The target was an AAA+ ATPase domain-containing protein.

Target sequence: MDFDWLRKHGSFPKENAEAYDVVKKYSDNLKANLDSGKGLILRGPAGTGKTSIAVSILKQAMALGKGCLMISMPNLLDTMLTLSKGDNVAYLRFEQKLRNIPLLLLDDFGAEYSKSDWVPSKVESIIIDRYNRMKPIILTTNYSDAWTEKNYSQRVYDRLRGEYAVAIFNGASHR

Starting minibinder sequence: SKKSIKQLYLPKIFEFPADMGELQIDLLLEIVVFLASNNSPKKKVKFLKKFLKKYKKDLDPDLKEEVKEMIEYYESQ

Here is the predicted structure of the unmutated complex.
Amino acid sequence: MDFDWLRKHGSFPKENAEAYDVVKKYSDNLKANLDSGKGLILRGPAGTGKTSIAVSILKQAMALGKGCLMISMPNLLDTMLTLSKGDNVAYLRFEQKLRNIPLLLLDDFGAEYSKSDWVPSKVESIIIDRYNRMKPIILTTNYSDAWTEKNYSQRVYDRLRGEYAVAIFNGASHR
Amino acid sequence: SKKSIKQLYLPKIFEFPADMGELQIDLLLEIVVFLASNNSPKKKVKFLKKFLKKYKKDLDPDLKEEVKEMIEYYESQ
Repeated sequence: MDFDWLRKHGSFPKENAEAYDVVKKYSDNLKANLDSGKGLILRGPAGTGKTSIAVSILKQAMALGKGCLMISMPNLLDTMLTLSKGDNVAYLRFEQKLRNIPLLLLDDFGAEYSKSDWVPSKVESIIIDRYNRMKPIILTTNYSDAWTEKNYSQRVYDRLRGEYAVAIFNGASHR
Repeated sequence: SKKSIKQLYLPKIFEFPADMGELQIDLLLEIVVFLASNNSPKKKVKFLKKFLKKYKKDLDPDLKEEVKEMIEYYESQ
């Protein structure tokens, strides 16, 4: 499962040529990017292949000897909340895993909803901690800047996009 | 205690330890790509059962058990 597999099983419309160039440049320099803490943001509508691209990058990182963790944002929030209520030791171990895993893939960023006020703040803290310690994140999101108007998702996205490679995918799900 | 994150939320968290074998990585990634798709729980169960049958001899015991737990999860959805 690699970038060529994605071309074979996905659409490569002309409107996404720039996004694919960003992904290719990021992957061609993957070791340097990972070592310097430079992550990747894959942004665009559902059905544009973002998660498959992110998974192909995870495979390349694992070939470089990097342990990886993949989790969707809704599941991350649910897991933290559940562990915090039932098993504090497991919660602390999970939090430390999120902070320390060499490569973290956060799928479906901005799709999450939490009934708790503290969990989103903790997730933001973890992401910023990784950013400051040069631990990269790969992030996929279906949402535009307008969808995150007043919550931690917008602050996190704005912090990361200043330093991260950003691949913006257009319109396949509209067609 | 060592409660694996996988034991609590297996179909939602996918960990790839640095020492995970290359074949097992490829098999798990194939599952992850399908589960990330916008398919019904019933279609996910059908895929996972077919996957388990197809790769019965290739899956190590830990990953085989993870697949069985994923099936149980989606059957309850």

All structures here are computer models, and the effects on binding were predicted from them rather than measured.

## Variant 1: E15D

E15D, in the binder's strand, left predicted affinity about the same. E15 lay against target L69 and formed a salt bridge with target K97, also packing against that lysine. The shorter aspartate lost the packing on K97 but kept the charge pair and the L69 contact, so the extra length apparently mattered little. E15 stayed.

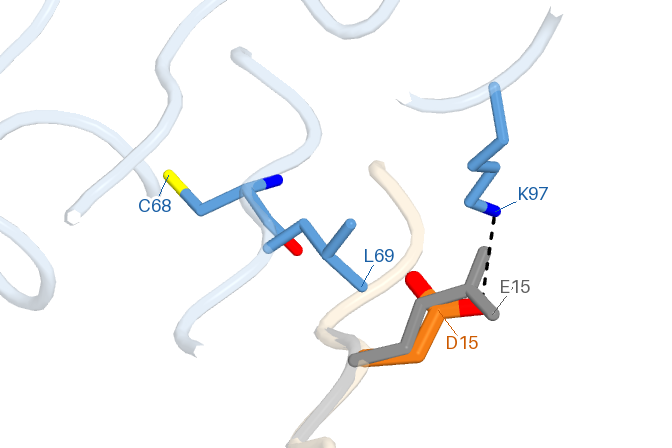
E15D beside target C68, L69 and K97, with the old side chain in gray, the new one in orange and target residues in blue. Here and below, any dashes link polar atoms that lie close in one sampled model; the text counts only contacts that most of the models share.

## Variant 2: F16L

Changing the next strand residue, F16L, gave a variant that ranked below the starting design. F16 nestled against target L58, M62 and C68, and its backbone hydrogen-bonded to that of C68. With leucine, no reliable bound arrangement emerged. A smaller hydrophobic side chain may fill this patch less well than the ring, and F16 was retained.

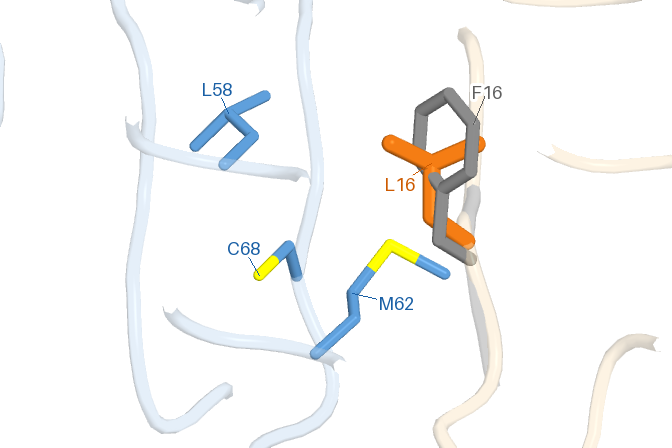
F16L with target L58, M62 and C68.

## Variant 3: E30H

E30H, in the binder's second helix, scored level with the starting design. Neither glutamate nor histidine touched the target consistently, which probably explains why removing the negative charge had so little effect. The change was not kept.

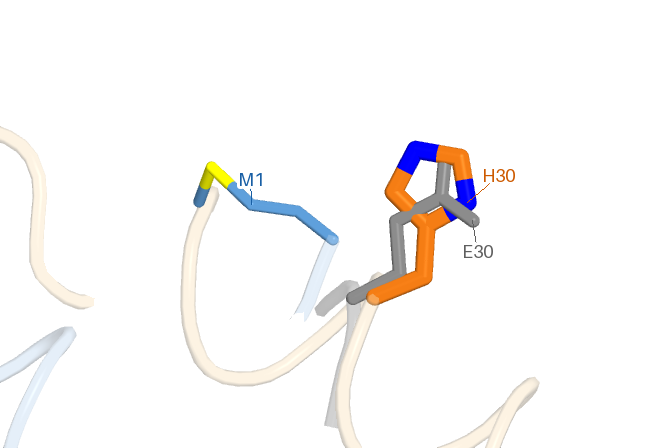
E30H shown with target M1.

## Variant 4: K12G

With K12G, in the binder loop before the strand, the ranking hardly moved. K12 had rested on target N75, whereas glycine only brushed target M70, I71, S72 and N75. The backbone of binder P11 gained a hydrogen bond to target N75, but binder Y9 lost contact with target T79, and binder I13 with target L69. These shifts may have cancelled out, and the change was not adopted.

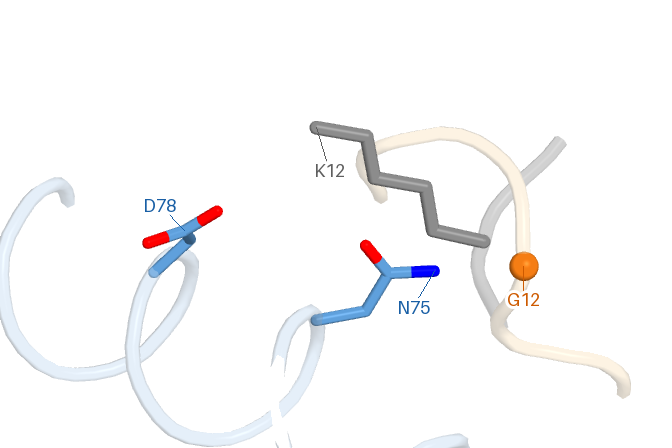
K12G near target N75 and D78.

## Variant 5: F16D

The F16D variant was predicted to bind more weakly than the starting design. It could not be placed on the target with confidence, so there were no new contacts to interpret. Aspartate is costly to bury among nonpolar residues such as target L58 and M62, but since leucine also ranked lower, loss of the large ring is a plausible shared cause. The binder kept F16.

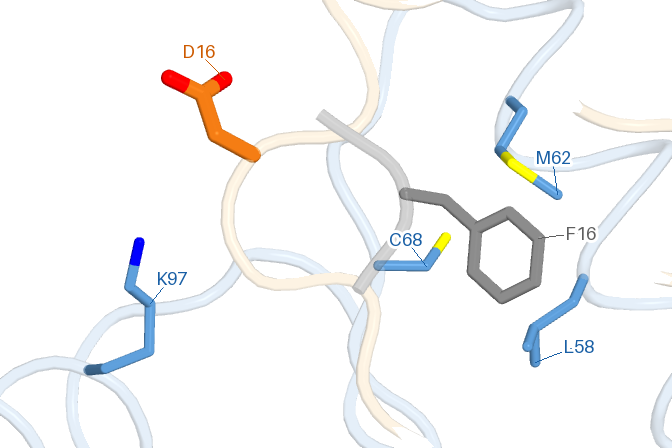
F16D laid onto the earlier design's pose, with target L58, M62, C68 and K97.

## Variant 6: D26E

Lengthening an acidic side chain in the binder's second helix, D26E, made no appreciable difference to predicted binding. Both aspartate and glutamate formed a salt bridge with target K59, whose flexible side chain could presumably meet either. D26 remained.

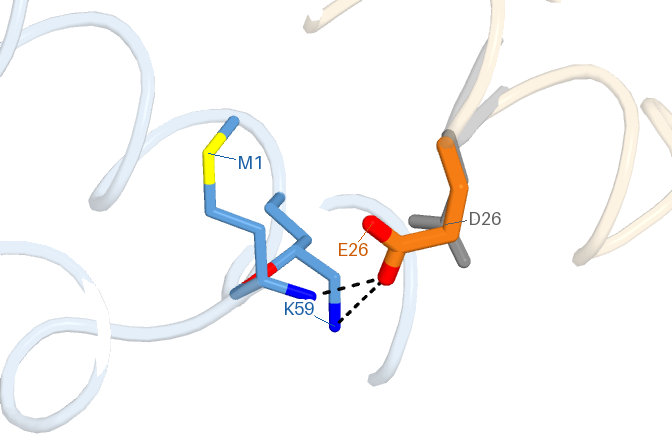
D26E with target M1 and K59.

## Variant 7: F14M

Predicted affinity was lower with F14M, in the binder's strand. F14 made a backbone hydrogen bond to target M70, while the methionine variant's position on the target was uncertain. Methionine has the same backbone groups, so that bond alone does not explain the result. Perhaps the ring helped hold the strand in place. The starting design remained the best design so far.

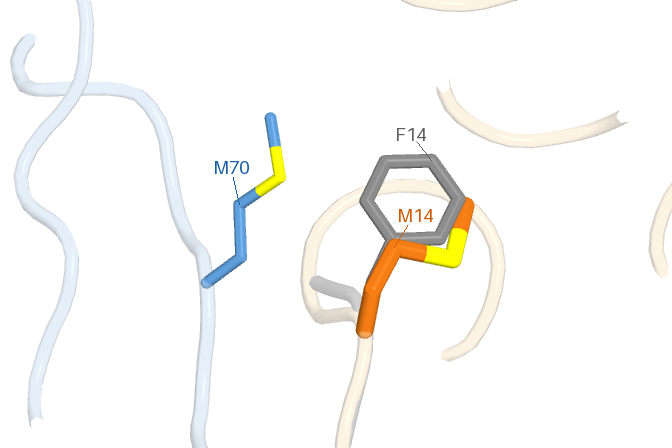
F14M next to target M70.

## Variant 8: V33L

The modelled interface improved with V33L, in the binder's second helix. Valine had contacted only target V55, and leucine reached target S52 as well. Its extra carbon probably let it cover more surface, and leucine also suits a helix better than β-branched valine. This variant became the best design so far.

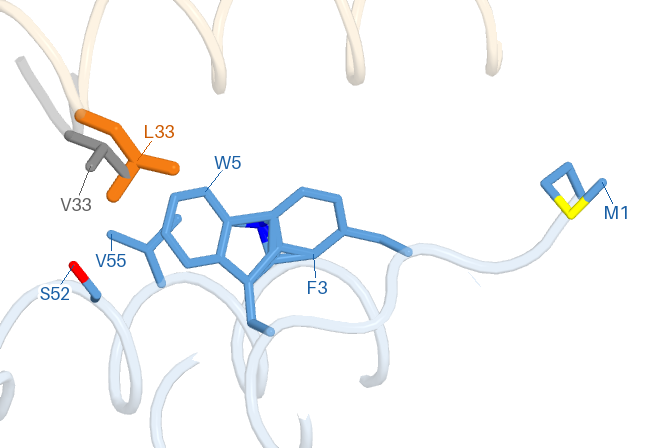
V33L among target M1, F3, W5, S52 and V55.

## Variant 9: V32A

Adding V32A at the neighboring helix position gave a variant that scored above V33L alone. Valine had packed against target M70, which alanine merely grazed. Binder L33 picked up target T51, while binder I13 lost target T79. The smaller side chain may have let the helix settle differently, or alanine's preference for helices may have helped. V32A was carried forward with V33L.

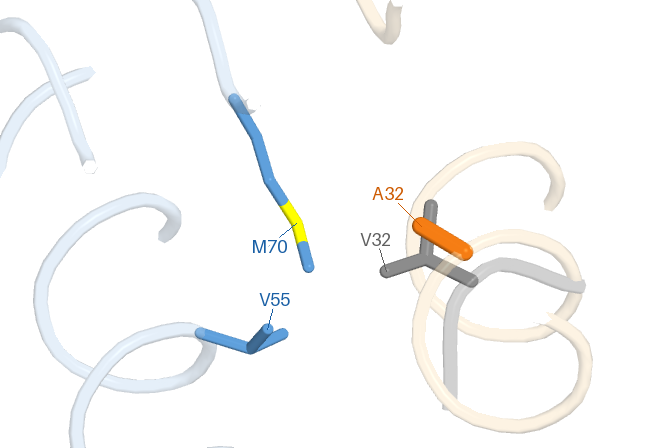
V32A with target V55 and M70.

## Variant 10: P17D

P17D, in the binder loop after the strand, ranked lower than the best design so far. Both residues made only glancing contact with target G67, and binder A18 actually gained a contact with target G65, so the contacts do not account for the drop. Proline's rigidity may have steadied the end of the strand. P17 was kept.

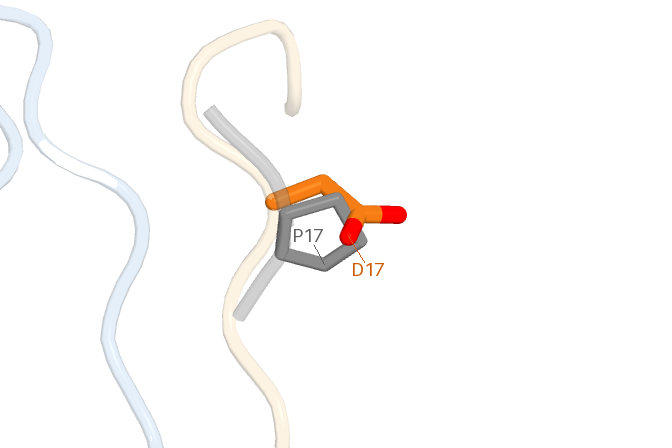
P17D, with no target residue close enough to be drawn.

## Variant 11: L33N

L33N, in the second helix, was predicted to bind far more weakly. In the model of the best design so far, binder L33 lay against target W5, H9 and T51, whereas asparagine only skimmed target S52 and V55. The two side chains are similar in size, but an amide needs hydrogen-bond partners to make up for leaving water. Lost hydrophobic packing is the likely cause, and L33 stayed.

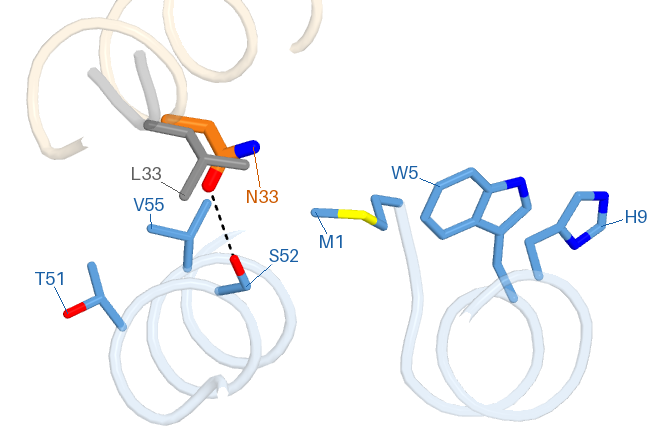
L33N with target M1, W5, H9, T51, S52 and V55.

## Variant 12: L29F

One turn earlier in the binder's helix, L29F scored below the best design so far. Leucine contacted target V55, K59 and M62. Phenylalanine kept the first two but exchanged M62 for target L58. Since both side chains are hydrophobic, shape seems to have mattered here, with the flat, bulky ring fitting less well. The change was dropped.

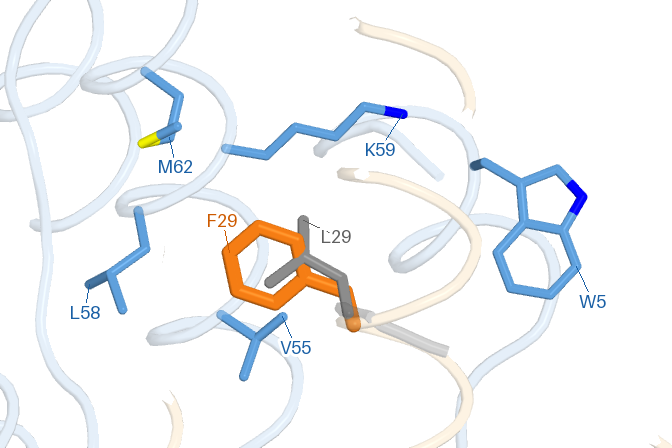
L29F against target W5, V55, L58, K59 and M62.

## Variant 13: D26N

The modelled interface deteriorated with D26N, in the binder's second helix. The salt bridge to target K59 became a hydrogen bond from a neutral amide, and binder L33 lost its contact with target T51. Given that glutamate had been tolerated, negative charge appears more important than length at this position. D26 was retained.

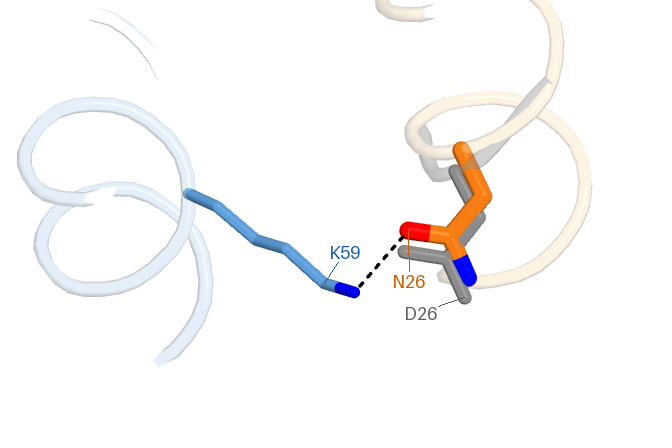
D26N facing target K59.

## Variant 14: I25N

I25N, in the same binder helix, lowered predicted affinity. Isoleucine and asparagine both sat against target M62, so no lost partner explains the outcome. More likely, the largely nonpolar methionine was better matched by a hydrocarbon than by an amide. I25 stayed.

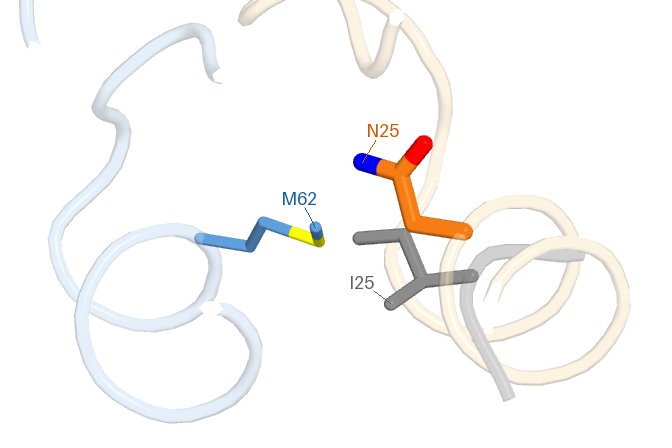
I25N beside target M62.

## Variant 15: I13V

The variant with I13V, just before the binder's strand, was predicted to bind more tightly. Although one carbon smaller, valine kept isoleucine's contacts with target L69, I71 and F94, and binder A32 now packed against target M70. Trimming this side chain may have let the binder sit closer. I13V joined V32A and V33L in the best design so far.

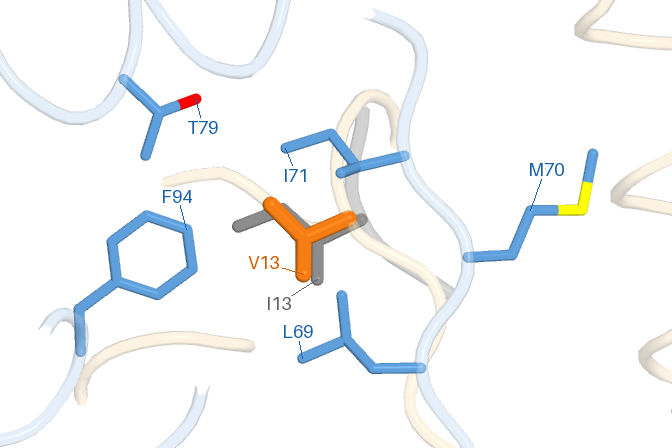
I13V with target L69, M70, I71, T79 and F94.

## Variant 16: A18P

A18P, in the binder loop after the strand, ranked about even with the best design so far. Alanine lightly touched target G65, K66 and G67, while proline made fuller contact with G67. Neither that contact nor the more restricted backbone brought an evident net gain, and A18 remained.

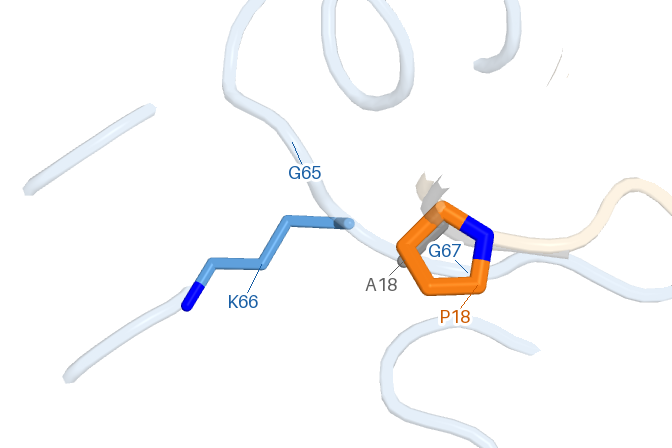
A18P alongside target G65, K66 and G67.

## Variant 17: K12G

K12G, now made in the binder carrying I13V, V32A and V33L, ranked higher and was kept. Lysine had contacted target N75 and formed a salt bridge with target D78, while glycine again just brushed target M70, I71, S72 and N75. Binder Y9 lost target T79 and binder V13 lost target L69, but binder L10 came to rest on target T79 and F94.

Glycine's backbone freedom may have let the loop bring L10 into place, outweighing the lost salt bridge. L10 had gained no such contacts when the same change was neutral in the starting design, which suggests that its value depended on the intervening changes.

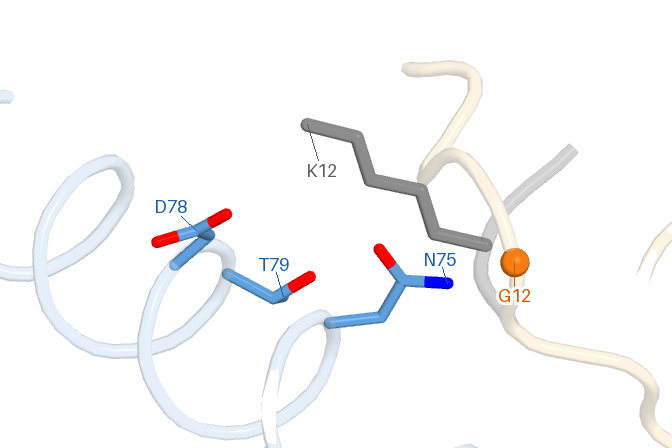
K12G with target N75, D78 and T79.

## What this target wants from a binder

The best design overall carried K12G, I13V, V32A and V33L. It ranked far above the starting design, and its interface was predicted with confidence.

Final sequence: SKKSIKQLYLPGVFEFPADMGELQIDLLLEIALFLASNNSPKKKVKFLKKFLKKYKKDLDPDLKEEVKEMIEYYESQ

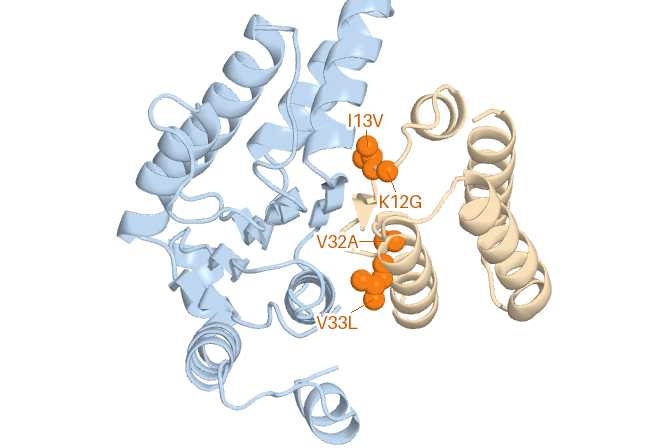
The whole final complex, with the target in pale blue, the binder in pale orange and the side chains that differ from the start as orange spheres.

The predictions favored a short binder strand that pairs with the target's backbone, through F14 to target M70 and F16 to target C68. Phenylalanine was preferred to the replacements tried at both positions, and in the final model F14 also packed against target M70, and F16 against target M62 and C68. Between them, either glutamate or aspartate at position 15 could pair with target K97.

On the binder's second helix, they favored an aliphatic face: I25 on target M62, L29 across target V55, K59 and M62, a small alanine at 32 against target M70, and leucine at 33 by target T51. Position 26 called for an acid of either length opposite target K59. In the loop before the strand, the favored arrangement had valine at 13 against target I71 and F94, with binder L8 on target L83 and binder L10 on target T79, L83 and F94. Glycine at 12 helped in the design that already had the other three changes.

The predictions argued against asparagine at binder positions 25 and 26 and especially 33, a bulky ring at 29, methionine at 14, leucine or aspartate at 16, and aspartate in place of P17. Overall, they favored nonpolar side chains sized to each site, which meant larger than the starting residue at 33 but smaller at 13 and 32.